The target is a thiol:disulfide interchange protein DsbD N-terminal domain-containing protein from Betaproteobacteria, with the sequence: MNKQRRVILAGLAALPFSRMASAQEVSLLPAEQAFLIGARQDGPGRIALDFRIAPGYILYRDRFAFASDAPLVKLVNPRFPLPAEKFDKVLEKQVAYYEGRLTVGLDVIGQPQPFRLKVQVQGCAVEAGVCYPPYTKEFQVPALSKKGG

The starting design is a minibinder of 94 residues: QYAFFDKKKYARKTKYYKKLFDKFIKELKKKVEEEGDDEDDDEVIAILERRKISVINYILDLVPDDEELDEEEFFKIMNRYYKVVKEKYKKAKQ

Predicted structure:
């Protein structure tokens, strides 16, 4: 039944677009909806970053970046799951990427204090062939227990 | 570990690549008018034009931040992209 609704909307595309807002079911998501990022404490001195990538979208493995605004807080040892790979014949290079869901682990060392965590990703809507500029999300992180506790 | 991008540098490269893209399209249209008799070329060019910003973002995403393609390198990528889009367009028609 939902497929018939979509087909009817597509078949009625000549109609004036009171339904264009809903026909944008096939339109591109803004980056903050295509690439959902969450941060949680995952133990003493550890952060887990959860990524949920909308269907039909990817994130490039080599374009993840993390930063702390506090000089005495260091982010180390990022742990990435195994990515998918493909050869990009247009750029003639191997490209590693993620689809669906992934979690990246980070260790936090140095002086325990609150800090602002910046997380940056880059990705594309693969089926639509649309690539996004870099997307950055920030998190306020409370002082974490020292690692090794 | 990759550094965060420089917003001013990114904007400048985007502007530069938009100029190169427009030049590529202009030259491609001229070549198609003078030499082409493939009816699909006009439609494939239209696809490229609709995808202008996406193609530029694609290049910016996958070319290192501290590098900038010159016209020759950009055109080589665009020629390969044009061929890929044309191949996919022809298959979709079958």

Every structure described here, and every gain, loss or tie, is computed rather than measured.

The site is built largely from target strands and their adjoining loops. Binder helix 2 lies at its centre, where S54 and N57 hydrogen-bond to the backbone of target C131, Y58 bonds to target D88, and D61 and L62 rest on target Y60. On one flank, F4 of the binder's N-terminal loop covers a patch around target A67 and Q120. On the other, binder helix 3 meets target V90, L91 and E92. Each round is compared with the baseline, the best design up to that point.

The first round tests F4I, and the variant is predicted to bind about as well as the start. Isoleucine keeps target A67, K118 and Q120 but gives up the ring's contacts with A65, F66, V119 and T136. Full coverage of this patch seems unnecessary. A tie leaves the baseline unchanged.

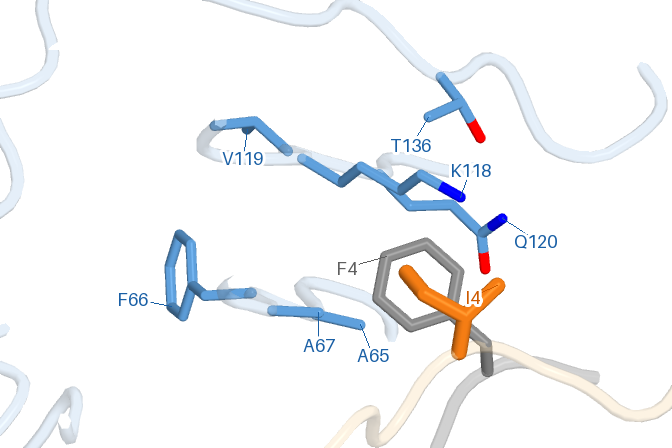
F4I, with the old side chain in gray, the new one in orange, and target residues including A67, K118 and Q120 in blue. The close-ups each come from a single predicted structure, whose polar contacts are dashed; the text goes by what most predictions agree on, which may be fewer bonds.

When Y2K, F4V, N57M and Y58F are applied together, predicted binding weakens greatly, and the set is dropped. No reliable bound arrangement emerges. Methionine lacks the amide of binder N57 and phenylalanine the hydroxyl of Y58, so lost hydrogen bonds to target C131 and D88 are a plausible, though unisolated, cause.

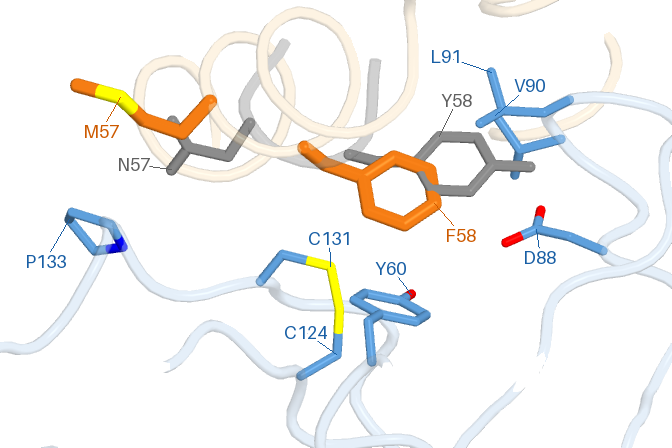
Y58F and N57M among target D88, V90, L91, C131 and P133.

Set against the baseline, Y2K alone computes as equivalent. The tyrosine only grazes target F64 and A65, and lysine finds no lasting partner, while binder Q1 gains a hydrogen bond to the backbone of target F66. By itself, then, Y2K does not account for the previous loss.

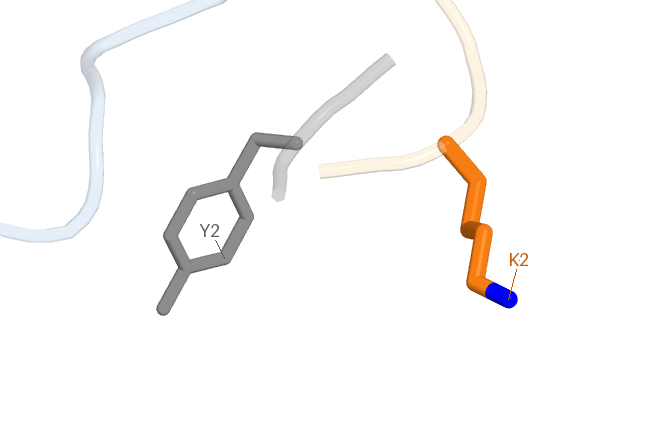
Y2K, with the old binder laid onto the new pose and no target residue near enough to draw.

Y2N brings no real predicted change from the baseline. Asparagine brushes target F64 and A65 as tyrosine does, and also skims F66 and P78. Such light contacts apparently count for little.

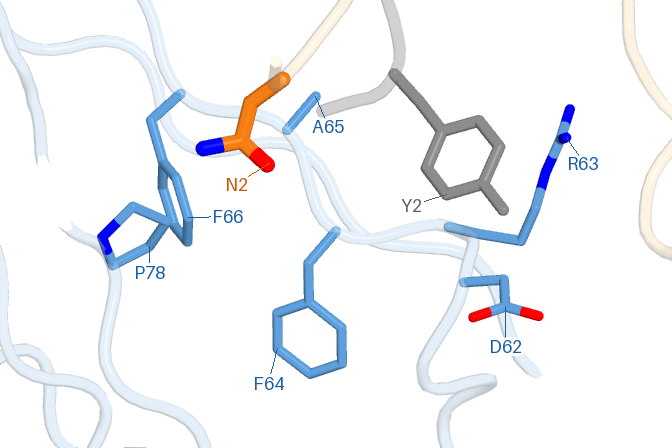
Y2N near target F64, A65, F66 and P78.

D65E is modelled as a probably neutral mutation. The aspartate forms a salt bridge with target R63, whereas the longer glutamate makes only glancing contact. This ion pair seems dispensable here.

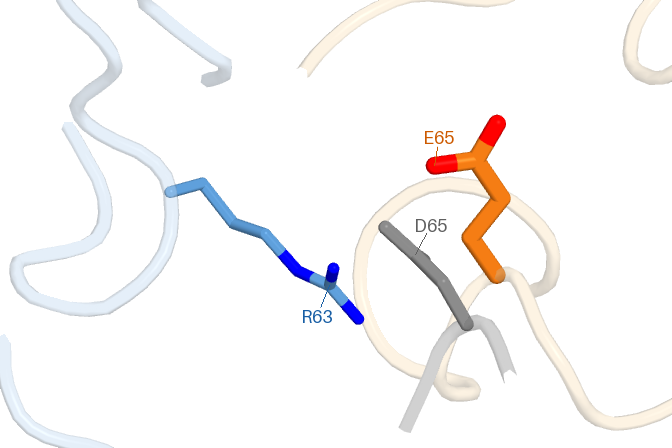
D65E beside target R63.

With Y2M, predicted affinity is retained. Methionine settles against target F66 and P78, replacing tyrosine's marginal contacts with nonpolar packing. The chemistry is compatible but brings no evident advantage.

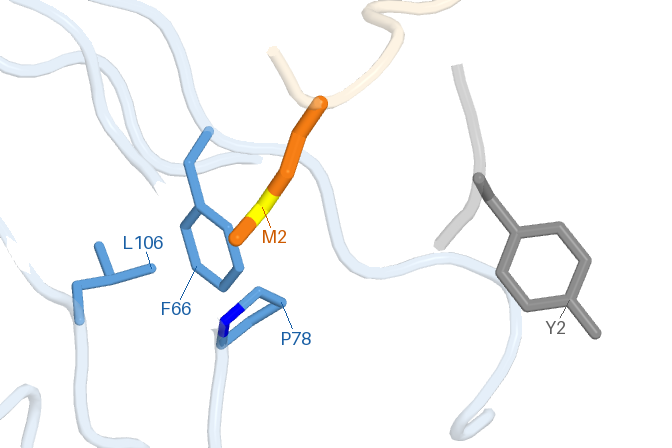
Y2M near target F66, P78 and L106, with the old binder laid onto the new pose.

For the F4W variant, the interface is expected to bind much as before. The indole covers nearly the same target surface as phenylalanine, omitting V119. Taken with F4I, this suggests a patch that accepts hydrophobic groups of varied size. The starting design remains the baseline.

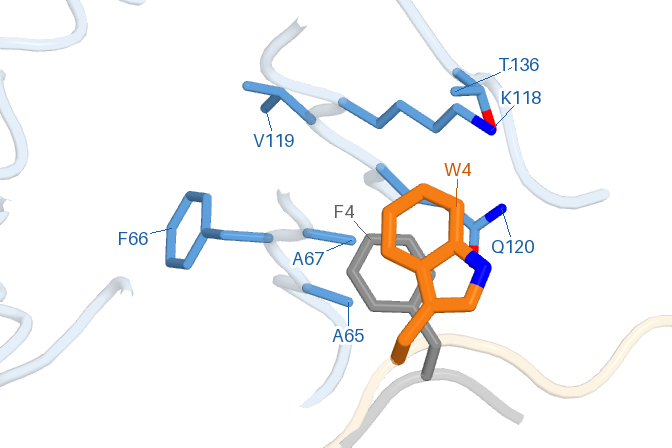
F4W against target A65, F66, A67, K118, Q120 and T136.

When I77V is applied, the prediction is that binding should strengthen, and this variant becomes the baseline. Both side chains reach from helix 3 to target L91, and binder L62 loses its backbone hydrogen bond to target K93. The smaller valine may let the helix sit more comfortably, but the contacts do not explain the gain.

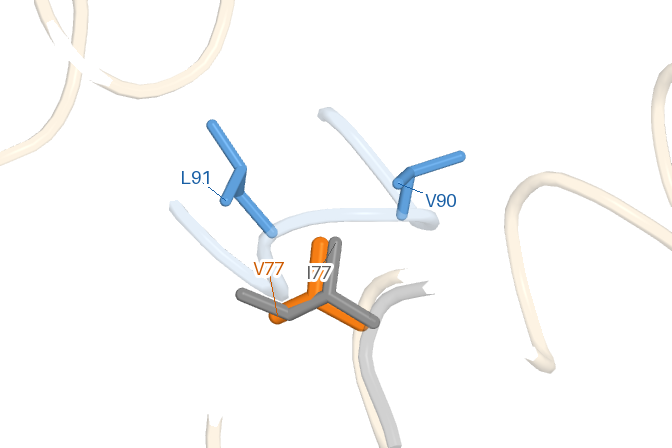
I77V beside target V90 and L91.

Against this new baseline, the combination of Y10Q, D65E, E87D and A92I computes as worse and is set aside. Glutamine still lies on target P134, the salt bridge to target R63 fades, and binder positions 87 and 92 make no sustained contact in either form. Since D65E was tolerated earlier, the cost may lie in removing an aromatic ring from the proline or in altering helix 3.

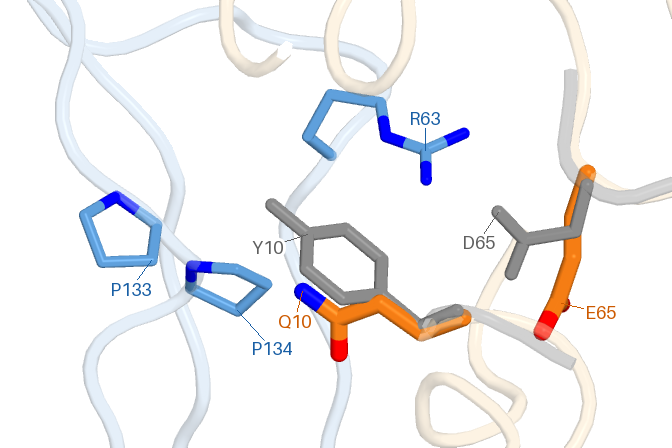
Y10Q and D65E with target R63, P133 and P134.

I59F is a predicted regression from the baseline and is not kept. Either residue at this helix 2 position only skims target L91. Binder L62 regains its bond to target K93 and binder V77 reaches target V90, so the contacts give no reason for the loss. The larger ring may disturb the binder's own packing.

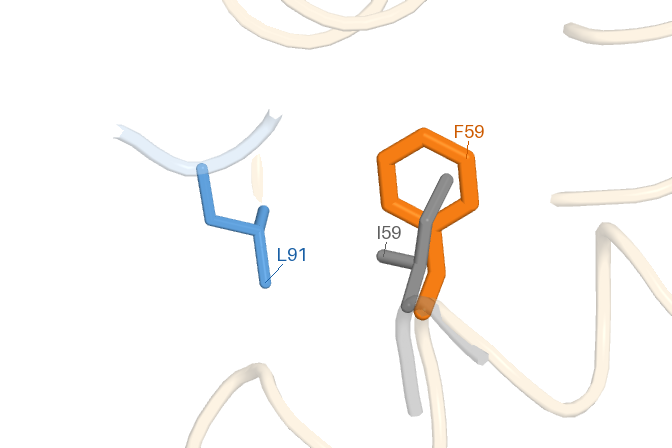
I59F beside target L91.

Together, Y2W, F4M, S54I and Y58M give what is probably a far worse binder, by the prediction, and the baseline stands. The variant cannot be placed on the target with confidence. In the baseline, binder Y2 now lies on target F66, P78 and F80, with F4 on its usual patch. Binder S54 bonds to the backbone of target G129 and C131, and binder Y58 to target D88. Removing both hydroxyls could undo this anchoring, although the loop mutations may contribute.

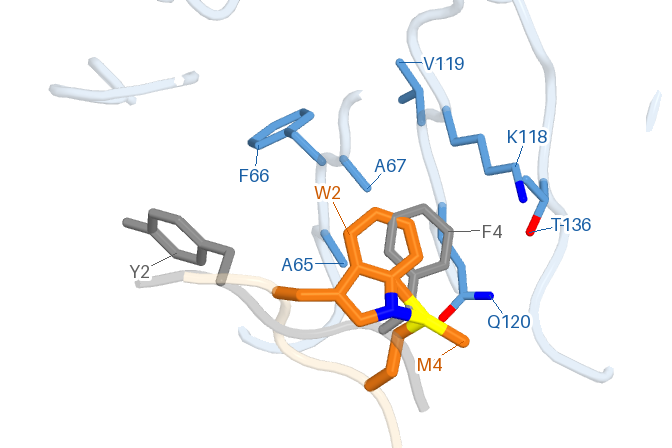
Y2W and F4M with target A65, F66, A67, K118 and Q120.

With D61S, predicted affinity improves greatly, and the mutation joins I77V in the baseline. Serine keeps the contact with target Y60 and the hydrogen bond to Q122, while giving up packing on Q122 and a backbone bond to target R63. Binder Y10 now also bonds to target Q122, and the backbone of binder L62 to target K93. A likely reading is that a carboxylate is costly to strip of water here, whereas a neutral hydroxyl satisfies the same partner more cheaply.

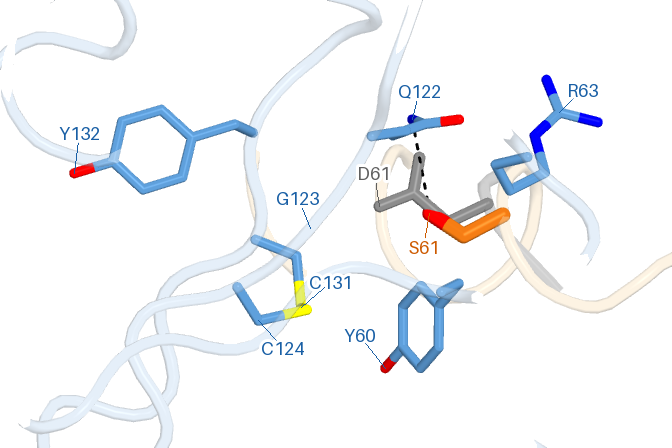
D61S among target Y60, R63, Q122 and C131.

For the R80N variant, predicted binding is about the same, so arginine stays. Asparagine preserves the packing on target V90 and the bond to its backbone, and trades the salt bridge with target E92 for a hydrogen bond. Binder K76 takes up an ion pair with E92, which may compensate. Elsewhere, binder S61 gains packing on target Q122, and binder R51 loses its bond to the backbone of target A128.

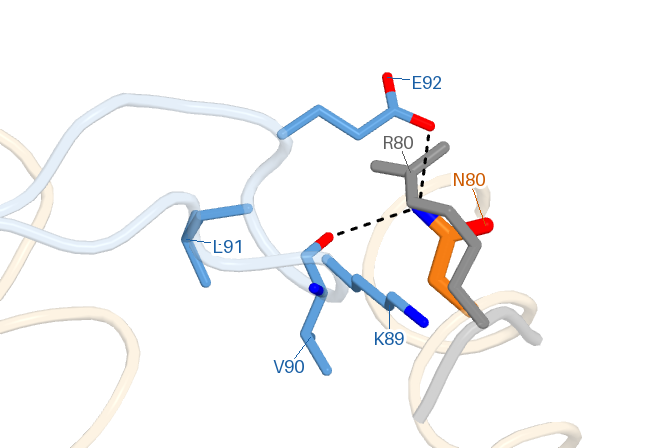
R80N beside target K89, V90, L91 and E92.

When N57S, L60Y, S61Q and L62Q are applied, binding is expected to weaken sharply, and none is retained. Binder position 57 loses its bond to target C131 and its contact with P133, while position 62 withdraws from target D88 and V95. The bonds from binder Y10 to target Q122 and from binder S54 to target G129 also vanish. The new tyrosine does reach target Q122 and P134, and binder Q61 bonds to the backbone of target G123, but these additions seem a poor exchange for the original fit of helix 2.

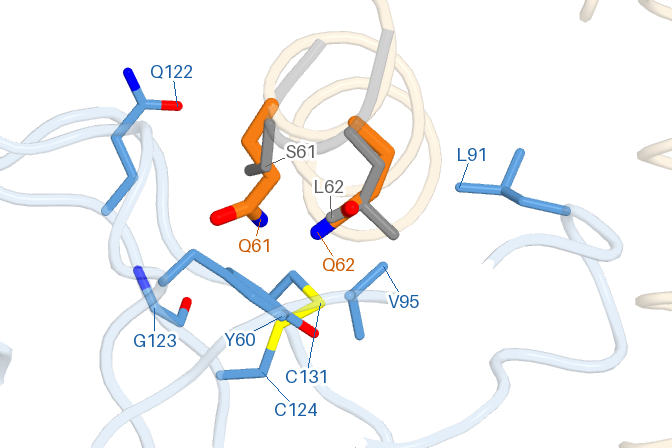
L62Q and S61Q near target Y60, L91, V95, Q122 and G123, with the old binder laid onto the new pose.

Compared with the baseline, F5V computes as equivalent and is not adopted in this round. Valine keeps the packing on target Q120 and P134 and the main-chain hydrogen bond to Q120, though binder R51 releases target A128. The ring appears unnecessary for these local contacts.

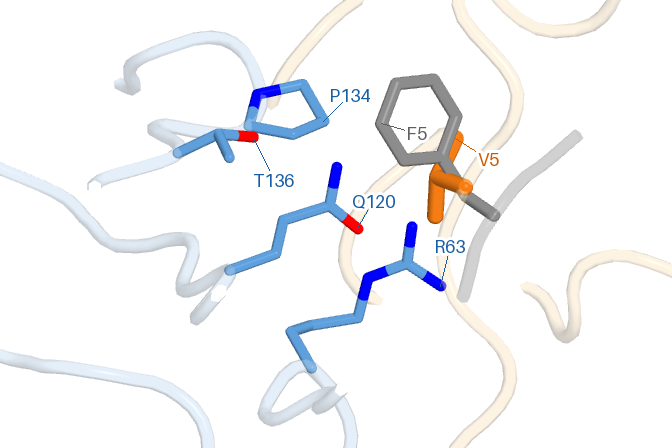
F5V with target R63, Q120, P134 and T136.

The set F4L, F5V, K9E and S61I is a predicted improvement on the baseline, and all four are carried forward. Leucine holds most of the old patch but loses target T136, valine behaves as before, and binder position 9 has no steady partner. Isoleucine at 61 exchanges serine's hydrogen bond for broader packing across target Y60, Q122 and C131. The backbones of binder I61 and V63 now bond to target R63, and binder Y2 pairs main chain to main chain with target F66. Better nonpolar filling at 61 is an attractive explanation, but no variant isolates it.

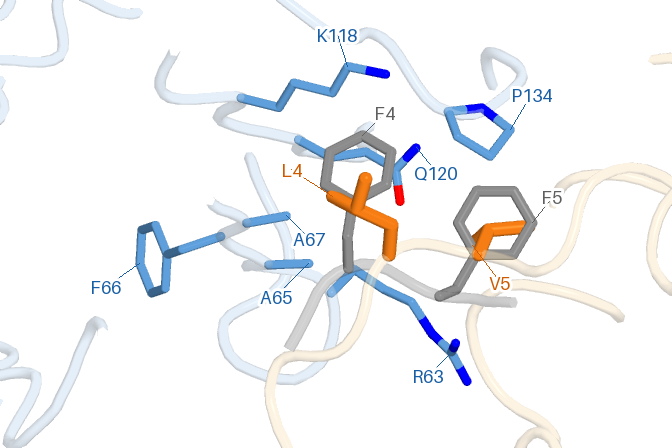
F4L and F5V against target A65, A67, K118, Q120 and P134.

G36S, R50H, V63I and P64D are modelled as probably neutral together, leaving the baseline as it is. Binder positions 36 and 50 make no lasting contact, position 63 keeps its backbone bond to target R63, and position 64 remains peripheral. Target K93 gains a salt bridge with binder E67 and loses its bond to binder L62, changes that may offset each other.

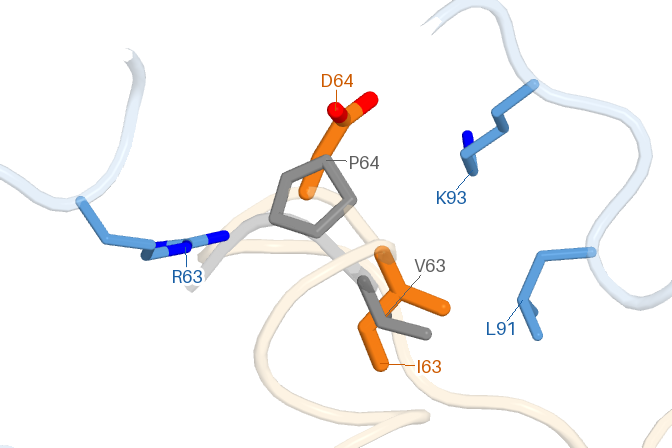
V63I and P64D near target R63, L91 and K93.

With Y10M, R50L, L62Q and R80Y, predicted affinity diminishes, and the set is rejected. The binder shifts on the target. Methionine cannot keep tyrosine's bond to target Q122, glutamine leaves target Y60 and D88, and the new tyrosine forfeits both the salt bridge to target E92 and the bond to the V90 backbone. Binder L50 finds target F17, but binder Y58 slips off target V90. L62Q appears in both this and an earlier losing set, which hints at a preference for leucine without establishing it.

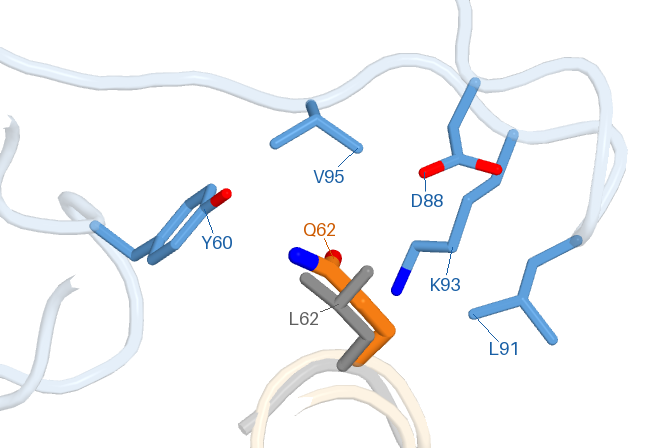
L62Q among target Y60, D88, L91, K93 and V95.

The best design overall carries F4L, F5V, K9E, D61I and I77V relative to the start. Its interface is confidently modelled, and it is predicted to bind far better than the starting design: QYALVDKKEYARKTKYYKKLFDKFIKELKKKVEEEGDDEDDDEVIAILERRKISVINYILILVPDDEELDEEEFFKVMNRYYKVVKEKYKKAKQ

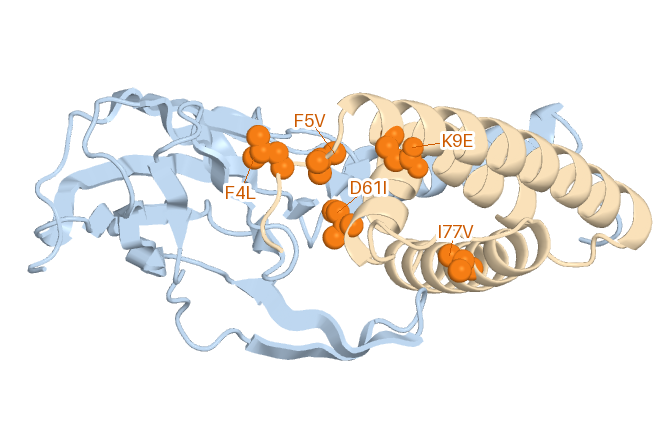
The whole final complex, with the target in pale blue, the binder in pale orange, and side chains that differ from the start as orange spheres.

The predictions favor a binder whose helix 2 carries the interface. S54 and N57 supply compact polar groups for the target backbone at G129 and C131, Y58 offers a hydroxyl to target D88 and a ring to V90 and L91, and L62 presents a nonpolar side chain to target Y60, L91 and V95. Every set that replaces any of these binder residues fares worse, although none is tested alone. The clearest single preference is at binder position 61, facing target Y60 and Q122, where aspartate is best avoided. Serine does much better, and isoleucine belongs to the best combination, but glutamine appears in a losing set, so neutrality alone may not suffice.

On the flanks, the predictions favor valine over isoleucine at binder position 77 and, less certainly, tyrosine at 10 and a side chain at 80 able to bond with target V90 and E92. The binder's N-terminal loop is more permissive, accepting varied residues at 2 and hydrophobic groups of different sizes at 4 and 5. What the predictions discourage is phenylalanine at binder position 59, and any trade of the backbone-directed hydrogen bonds of S54 and N57 for added bulk.